The target is an HPF/RaiA family ribosome-associated protein from Verrucomicrobiaceae.

Target sequence: MKTTINCTKHLDSEHTSVWETTRELIERKHEHLRHLHPDLNKAELHLRAFSRQSEVHLLVHDSRHRLIEAHASASNLDKSISLAFKRAEVQLAKPKHLQNR

Starting nanobody, numbered sequentially along its chain: QVQLVESGGGLVQAGGSLRLSCAASGSILSDDIIGWYRQAPGKQRELVAVIIGPSDTGYADSVEGRSTISSDNAKNTVYLQLSSLKPEDTAVYYCNADLSEDDDSGDYGEYWGQGTQVTVSS

This is the structural model for those sequences.
Amino acid sequence: MKTTINCTKHLDSEHTSVWETTRELIERKHEHLRHLHPDLNKAELHLRAFSRQSEVHLLVHDSRHRLIEAHASASNLDKSISLAFKRAEVQLAKPKHLQNR
Amino acid sequence: QVQLVESGGGLVQAGGSLRLSCAASGSILSDDIIGWYRQAPGKQRELVAVIIGPSDTGYADSVEGRSTISSDNAKNTVYLQLSSLKPEDTAVYYCNADLSEDDDSGDYGEYWGQGTQVTVSS
Repeated sequence: MKTTINCTKHLDSEHTSVWETTRELIERKHEHLRHLHPDLNKAELHLRAFSRQSEVHLLVHDSRHRLIEAHASASNLDKSISLAFKRAEVQLAKPKHLQNR
Repeated sequence: QVQLVESGGGLVQAGGSLRLSCAASGSILSDDIIGWYRQAPGKQRELVAVIIGPSDTGYADSVEGRSTISSDNAKNTVYLQLSSLKPEDTAVYYCNADLSEDDDSGDYGEYWGQGTQVTVSS
């Protein structure tokens, strides 16, 4: 099943000026996750980045409506994105009943 | 660009242990996400273990309790220690580096090694 990803962003001007590069990173991470977990339904990504602070919240739904949430913070936005996706990947590698608690 | 070279695979009897190594070119390991994946014939590639930052690790359920991922930043090397090996662990094991760009657009992205074969016999 093909997933889609929706991004909500609150970025300062510096991060906004490089958004296209950031978007390409997000697409690569999303593609990696879809390859490993073809049963994913949709993904939502919420980004905040100002100065040297960033927060990323990733929500991923599978075809059975299970919700996986991952959060990351770092001074570098791209690092926060990569961390959030990897944390979601680790959660998806566990039995689904345990992940939904 | 970054090159990853896996080593340490081989043939081992069930119940045995192996340590896999992933050597990286450049100084990427202290700030990057490094992971081990495996793929058995006819199966989807799956996560085995990941090291997120200096002391943050994650494991797939199938190897939790039987594996340890660690890094030696002085050697630019990440290790995966596997123990209590089972025939089901037979696969090609891949190292993956997920670089978060420092100041070089050519050094970020997802990088894979060529893999090392692990074969567990009963």

All structures and binding outcomes here are predictions from modeled complexes, with nothing measured.

Taking the starting nanobody as the baseline, is Asp56→Asn/Asp98→Glu/Asp104→Tyr a predicted gain, a loss, or neutral for binding? A loss. In CDR2, uncharged Asn56 gives up the salt bridge to target Arg87. In CDR3, the longer Glu98 keeps the bridge to target Lys29 and adds Lys86, while position 104 makes no steady contact either way. The pose shifts, and the broken Arg87 bridge may outweigh what is added.

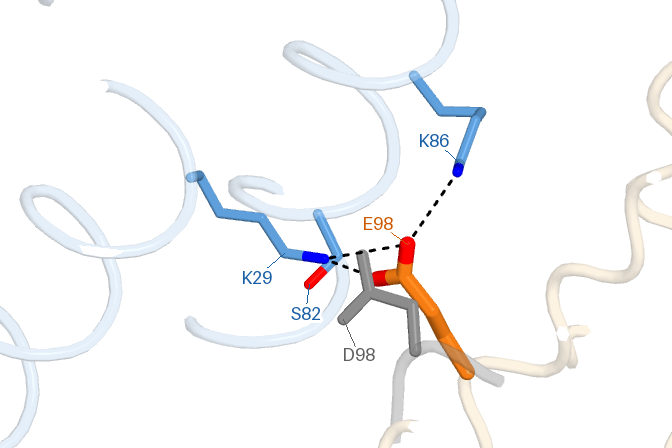
Asp98→Glu with target Lys29, Ser82 and Lys86, showing the old side chain in gray, the new in orange and target residues in blue. Each close-up shows one of several predicted models, with close polar atoms joined by dashes; the text counts only contacts that most of the models share.

Is Asp56→Gly/Gly58→Asp/Ser100→Asn bad news for binding? Yes, predicted binding suffers badly. Asp58 in CDR2 forms a salt bridge with target Lys94, and Asn100 in CDR3 settles against target Asp78 and Lys79. But Gly56 has no side chain to offer Arg87, suggesting that an acid placed elsewhere on the loop is no substitute.

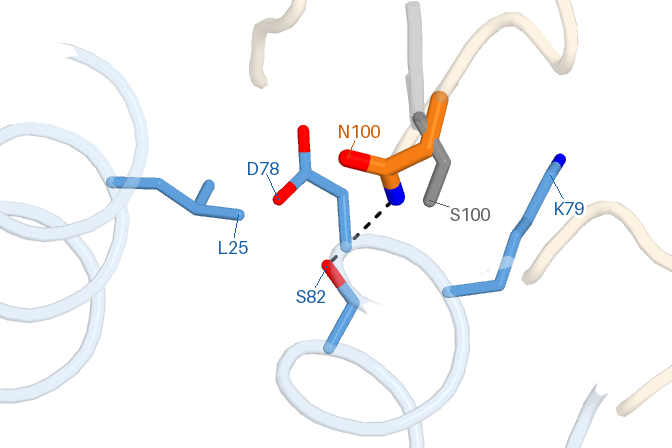
Ser100→Asn with target Leu25, Asp78, Lys79 and Ser82.

What is Glu101→Tyr/Tyr108→Asp/Glu110→Asn likely to do to binding? It is predicted to diminish it. Among these CDR3 edits, Tyr101 removes a like-charge pairing with target Asp78 and rests against Asp78 and Lys79, while Asp108 and Asn110 only graze the target. Framework Tyr37 stops packing against target His32, but the contacts offer no clear explanation.

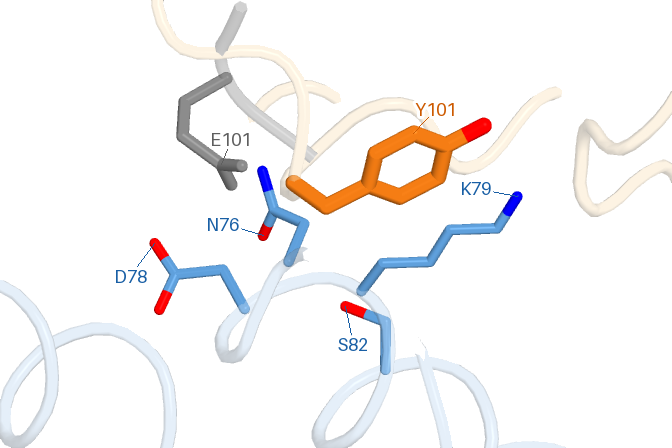
Glu101→Tyr with target Asn76, Asp78, Lys79 and Ser82.

How would you label Val50→Leu/Asn96→Glu/Tyr108→Asp: gain, loss, or neutral? A predicted loss. Leu50 in CDR2 extends its reach from target Lys86 to Val90, Glu96 in CDR3 forms a salt bridge with Lys86, and Asp108 finds no steady partner. Framework Asp61 loses its backbone hydrogen bond to target Ala93, so the local additions may come at the expense of the wider fit.

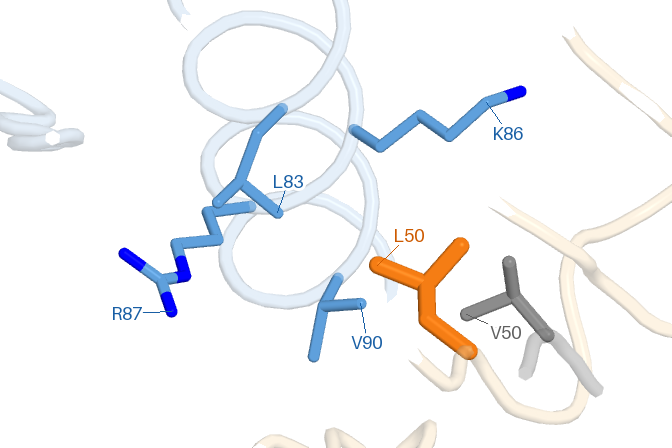
Val50→Leu with target Leu83, Lys86, Arg87 and Val90.

Does Ile52→Phe/Tyr59→Trp/Asp98→Phe spell trouble for binding? Yes, the predicted drop is large. The pose shifts, taking CDR2 residue 52 from target Leu83 and Lys86 to Val90 and Lys94, with Trp59 beside Ala93 and Pro95. Phe98 cannot form the Lys29 salt bridge and instead covers target Ser82 and Leu83, which Ile33 of CDR1 vacates. The aromatic rings seem to displace the original fit.

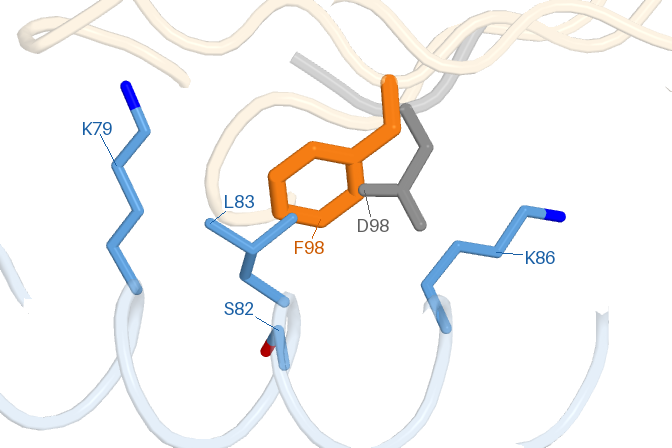
Asp98→Phe with target Lys79, Ser82, Leu83 and Lys86, the old binder laid onto the new pose.

What effect is expected from Asp104→Tyr/Tyr108→Leu? Likely next to none. Tyr104, like the aspartate before it, has no steady target contact. Leu108 gains packing against target Leu25 and Arg28, a reasonable setting for an aliphatic side chain, but apparently too little to matter. The baseline stands.

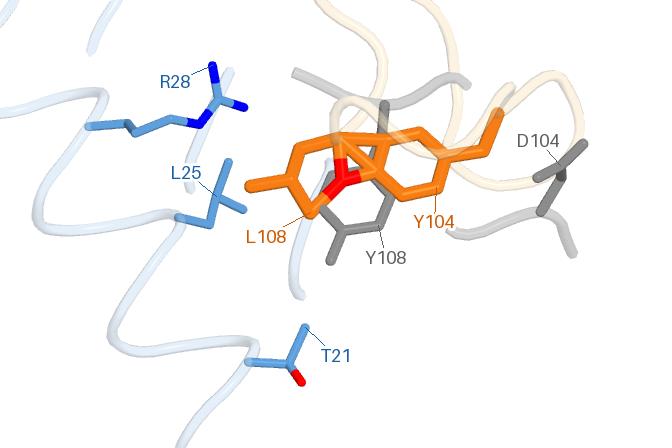
Tyr108→Leu and Asp104→Tyr with target Thr21, Leu25 and Arg28.

Gain, loss, or neutral for Asp31→Trp/Gly58→Ser/Asn96→Ser? Neutral, by prediction. In CDR1, Trp31 loses the backbone hydrogen bond to target Lys79, but neighboring Asp32 forms a salt bridge with that lysine, perhaps compensating. Ser58 rests against target Val90, and Ser96 surrenders only a faint contact with Lys86.

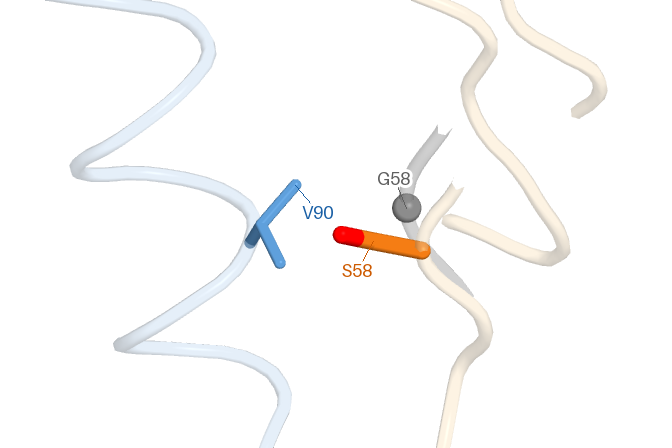
Gly58→Ser with target Val90.

Is Ile52→Phe/Asp56→Asn bad news for binding? Yes, binding is predicted to weaken. Phe52 retains target Leu83 but loses Lys86, and Asn56 merely brushes Arg87. Both edits erode CDR2 contacts with the same target helix, so either could be responsible.

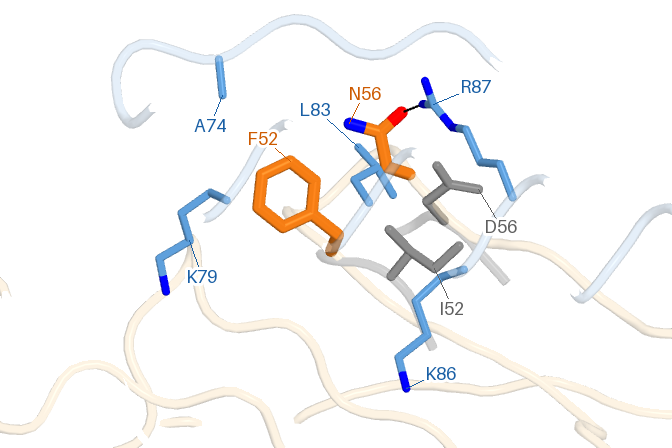
Ile52→Phe and Asp56→Asn with target Ala74, Lys79, Leu83, Lys86 and Arg87.

What is Gly58→Tyr/Gly109→Trp/Glu110→Leu likely to do? It is expected to reduce binding. All three add packing: Tyr58 against target Val90 and Lys94, Trp109 against His32 and Lys86, and Leu110 against Arg28. The backbone bond from binder Asp61 to target Ala93 disappears, though it also does in the neutral Asp31→Trp/Gly58→Ser/Asn96→Ser round. Replacing flexible glycines with bulky rings may strain the loops.

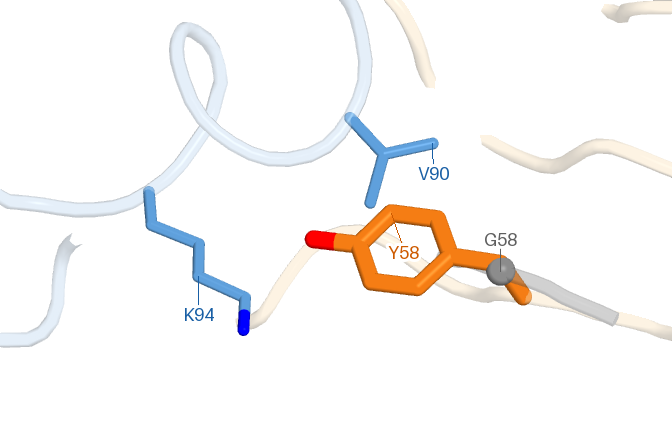
Gly58→Tyr with target Val90 and Lys94.

Which label fits Ile52→Val/Ser100→Gly/Glu110→Pro: gain, loss, or neutral? Loss, and a large one in the prediction. The shorter Val52 holds target Leu83 but no longer reaches Lys86. Positions 100 and 110 have no steady contact before or after, so the contacts hardly explain the size of the drop. Glycine and proline may alter how CDR3 folds.

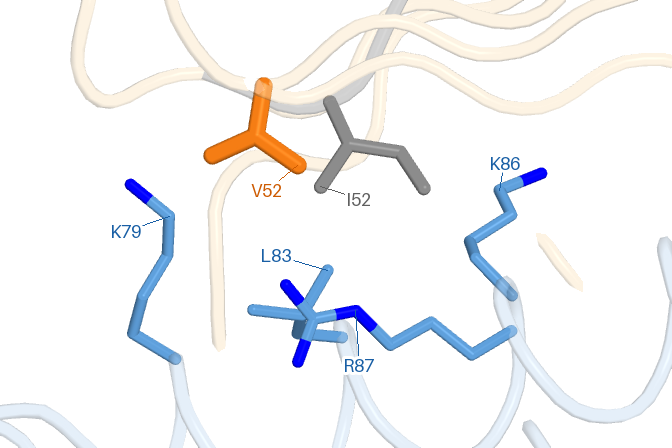
Ile52→Val with target Lys79, Leu83, Lys86 and Arg87.

Does Glu101→Tyr/Gly109→Lys hurt binding? No, the prediction is about unchanged. Neither new side chain holds a steady target contact. The like-charge pairing with target Asp78 disappears and binder Tyr108 packs there instead, suggesting that this repulsion is no major obstacle.

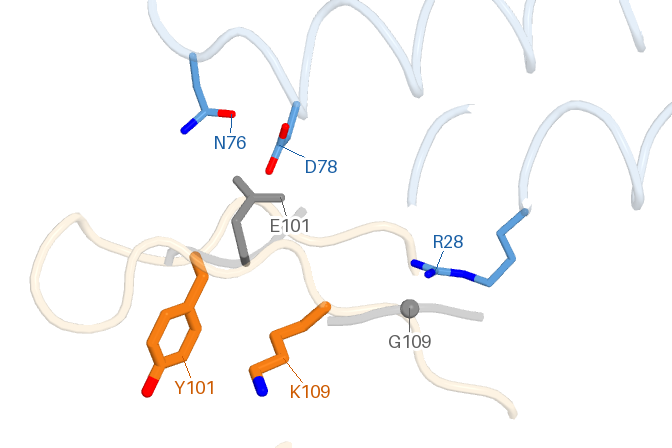
Glu101→Tyr and Gly109→Lys with target Arg28, Asn76 and Asp78.

What is the likely effect of Ile33→Val/Ile52→Ala/Glu110→Asp? Binding is predicted to be weaker. Val33 preserves the contacts with target Ser82, Leu83 and Lys86, and Asp110 only skims Arg28 and Lys29. Ala52 loses Lys86, and framework Tyr37 loses its hydrogen bond to the same lysine. Smaller side chains may leave this patch underfilled.

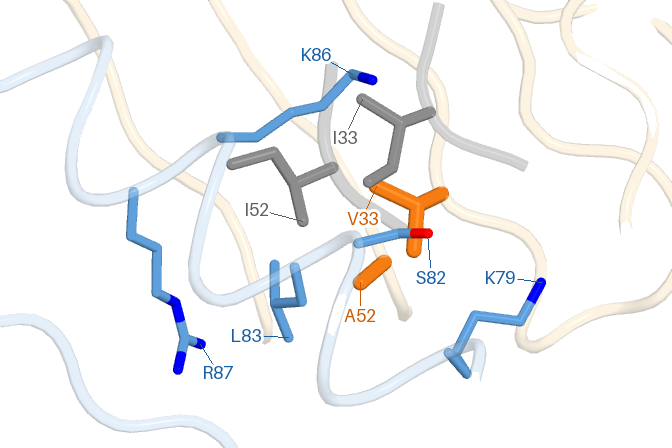
Ile33→Val and Ile52→Ala with target Lys79, Ser82, Leu83, Lys86 and Arg87.

Would you call Asp104→Tyr/Tyr108→Leu/Glu110→Ser a gain, a loss, or neutral? A predicted gain, and all three edits enter the baseline. Tyr104 and Ser110 have no steady contact, Leu108 grazes target Arg28, and binder Glu101 leaves the like-charged target Asp78. Since Asp104→Tyr/Tyr108→Leu alone is neutral, Glu110→Ser makes the difference in this combination. The contacts do not show why, though CDR3 may settle differently.

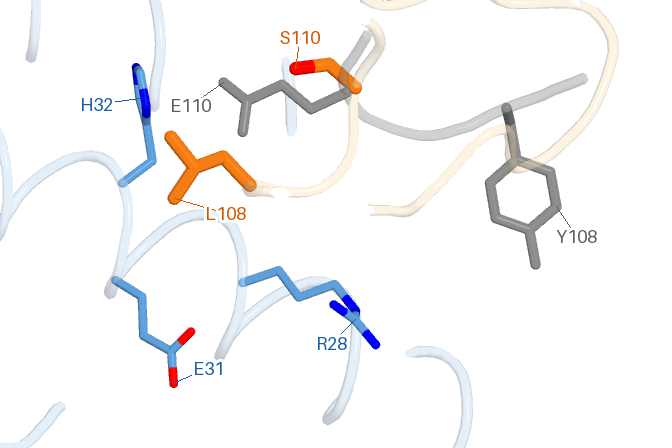
Tyr108→Leu and Glu110→Ser with target Arg28, Glu31 and His32, the old binder laid onto the new pose.

Against this new baseline, is Asp31→His/Asp98→Ser/Gly106→Val bad news? Yes, predicted binding falls sharply. The variant cannot be placed reliably on the target, so its contacts are unknown. In the baseline, Asp31 and Asp98 form salt bridges with target Lys79 and Lys29, and the backbone of Gly106 in CDR3 hydrogen-bonds to Arg28. Disturbing any of these could contribute.

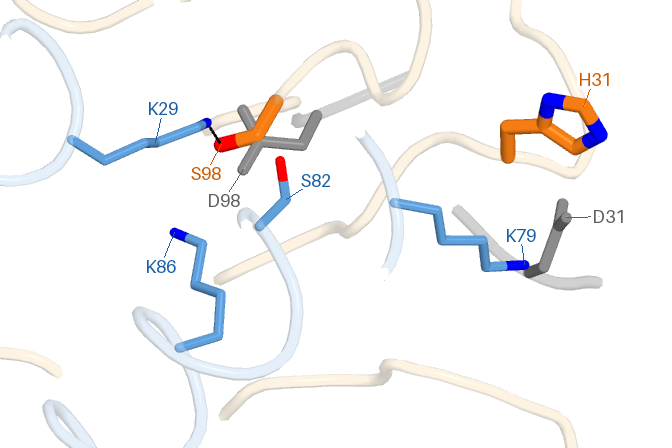
Asp98→Ser and Asp31→His with target Lys29, Lys79, Ser82 and Lys86.

What is Asp98→Tyr/Gly106→Asp likely to do to binding? It is predicted to diminish it greatly, and no dependable binding arrangement emerges. Tyr98 lacks the charge that pairs with target Lys29, while a side chain at 106 might disturb the backbone shape that meets Arg28. Their effects cannot be separated.

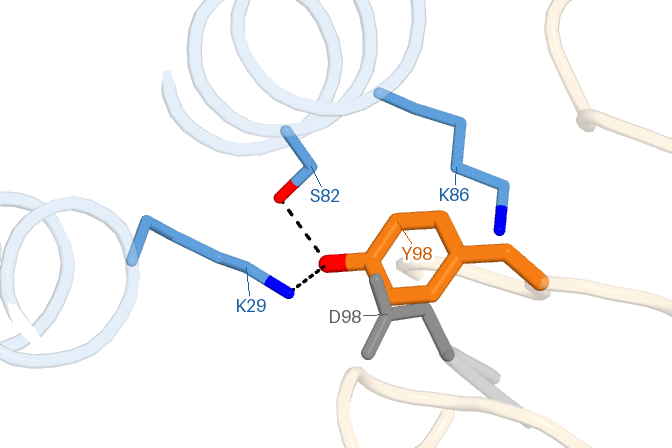
Asp98→Tyr with target Lys29, Ser82 and Lys86.

Is Ile52→Leu/Asp98→Phe best labeled gain, loss, or neutral? A large predicted loss, again with an uncertain pose. Ile52 contacts target Leu83 in the baseline, and leucine is a conservative replacement. Losing the Lys29 salt bridge is the likelier cause, since every variant without an acid at 98 fares very poorly.

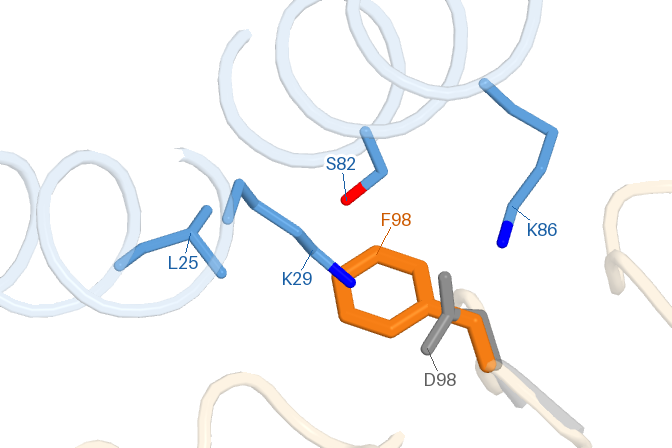
Asp98→Phe with target Leu25, Lys29, Ser82 and Lys86, the variant laid onto the earlier design's pose.

Is Ile33→Val/Ile52→Leu/Leu108→Tyr bad for binding? Yes, it is predicted to suffer greatly. Tyr108 makes broad contact with target Thr21, Leu25, Arg28 and Asp78. However, Val33 loses target Ser82 and Leu83, Leu52 loses steady contact altogether, and framework Gln44 and Asp61 lose their hydrogen bonds to the target backbone. Extra CDR3 contact apparently cannot make up for this loosening.

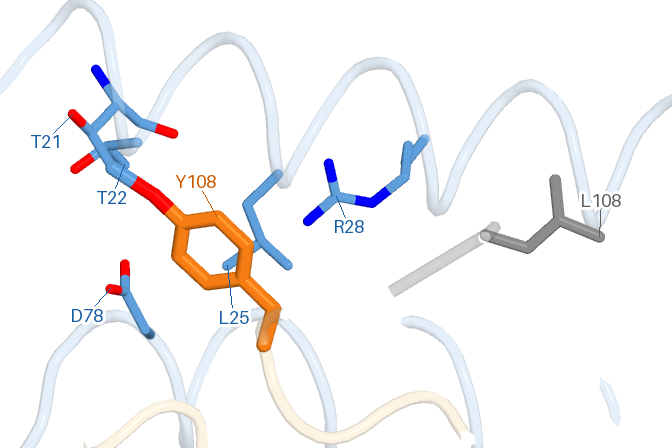
Leu108→Tyr with target Thr21, Thr22, Leu25, Arg28 and Asp78, the old binder laid onto the new pose.

What is Ile52→Leu/Asp98→Glu likely to do to binding? It is expected to enhance it, and both edits are carried forward. Leu52 packs against target Lys86 as well as Leu83, and Glu98 uses its extra length to form salt bridges with both Lys29 and Lys86. Each edit also appears in losing combinations, so neither earns sole credit. Here they act with binder Ile33 and Asp56 intact, which may matter.

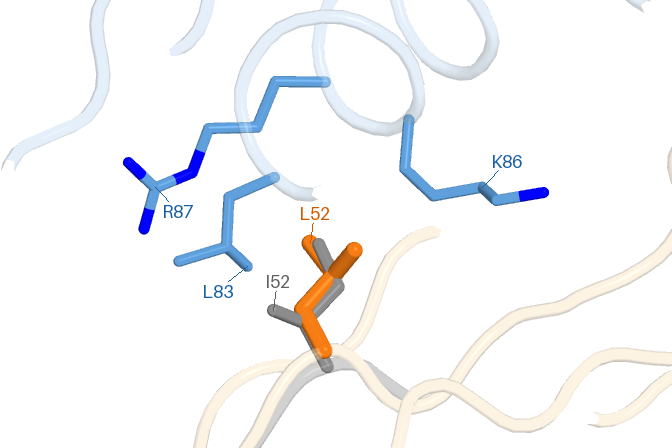
Ile52→Leu with target Leu83, Lys86 and Arg87.

The best design overall carries Ile52→Leu/Asp98→Glu/Asp104→Tyr/Tyr108→Leu/Glu110→Ser. It has a confidently modeled interface and is predicted to bind far better than the starting nanobody.

Final sequence: QVQLVESGGGLVQAGGSLRLSCAASGSILSDDIIGWYRQAPGKQRELVAVILGPSDTGYADSVEGRSTISSDNAKNTVYLQLSSLKPEDTAVYYCNAELSEDDYSGDLGSYWGQGTQVTVSS

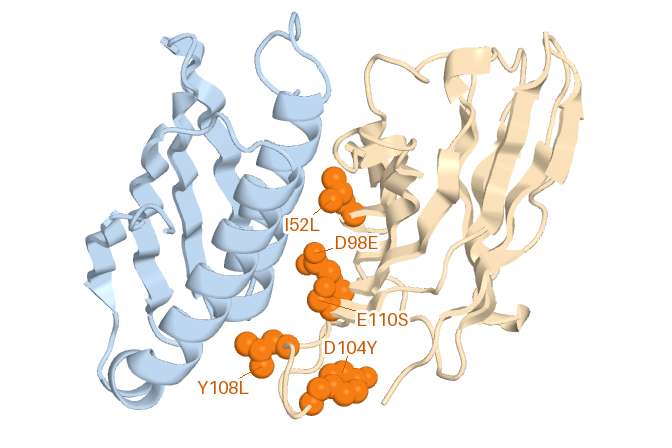
The whole final complex, with the target pale blue, the binder pale orange and side chains that differ from the start as orange spheres.

The predictions favor a binder that meets this target's basic helices with precisely placed acids. Binder position 98 needs a negative charge for target Lys29, with glutamate also reaching Lys86, and Asp56 is best kept for Arg87. Medium-sized aliphatic side chains, Ile33 and Leu52, suit target Leu83 and the hydrocarbon stem of Lys86, with Val50 alongside.

The binder's framework carries much of the remaining modeled interface. Tyr37 hydrogen-bonds to target Lys86 and Glu89, Leu47 covers Glu89 and Val90, Trp112 rests on His32, and Gln44 and Asp61 bond to the backbone of His35 and Ala93. In CDR3, the favored combination has Gly106 meeting target Arg28, Leu108 against Leu25 and Arg28, and a small, uncharged serine at 110.

Although these edits come only in combinations, the predictions argue against removing the charge at binder positions 56 or 98, making 52 smaller or aromatic, and adding bulk or peripheral contacts at the expense of the central fit.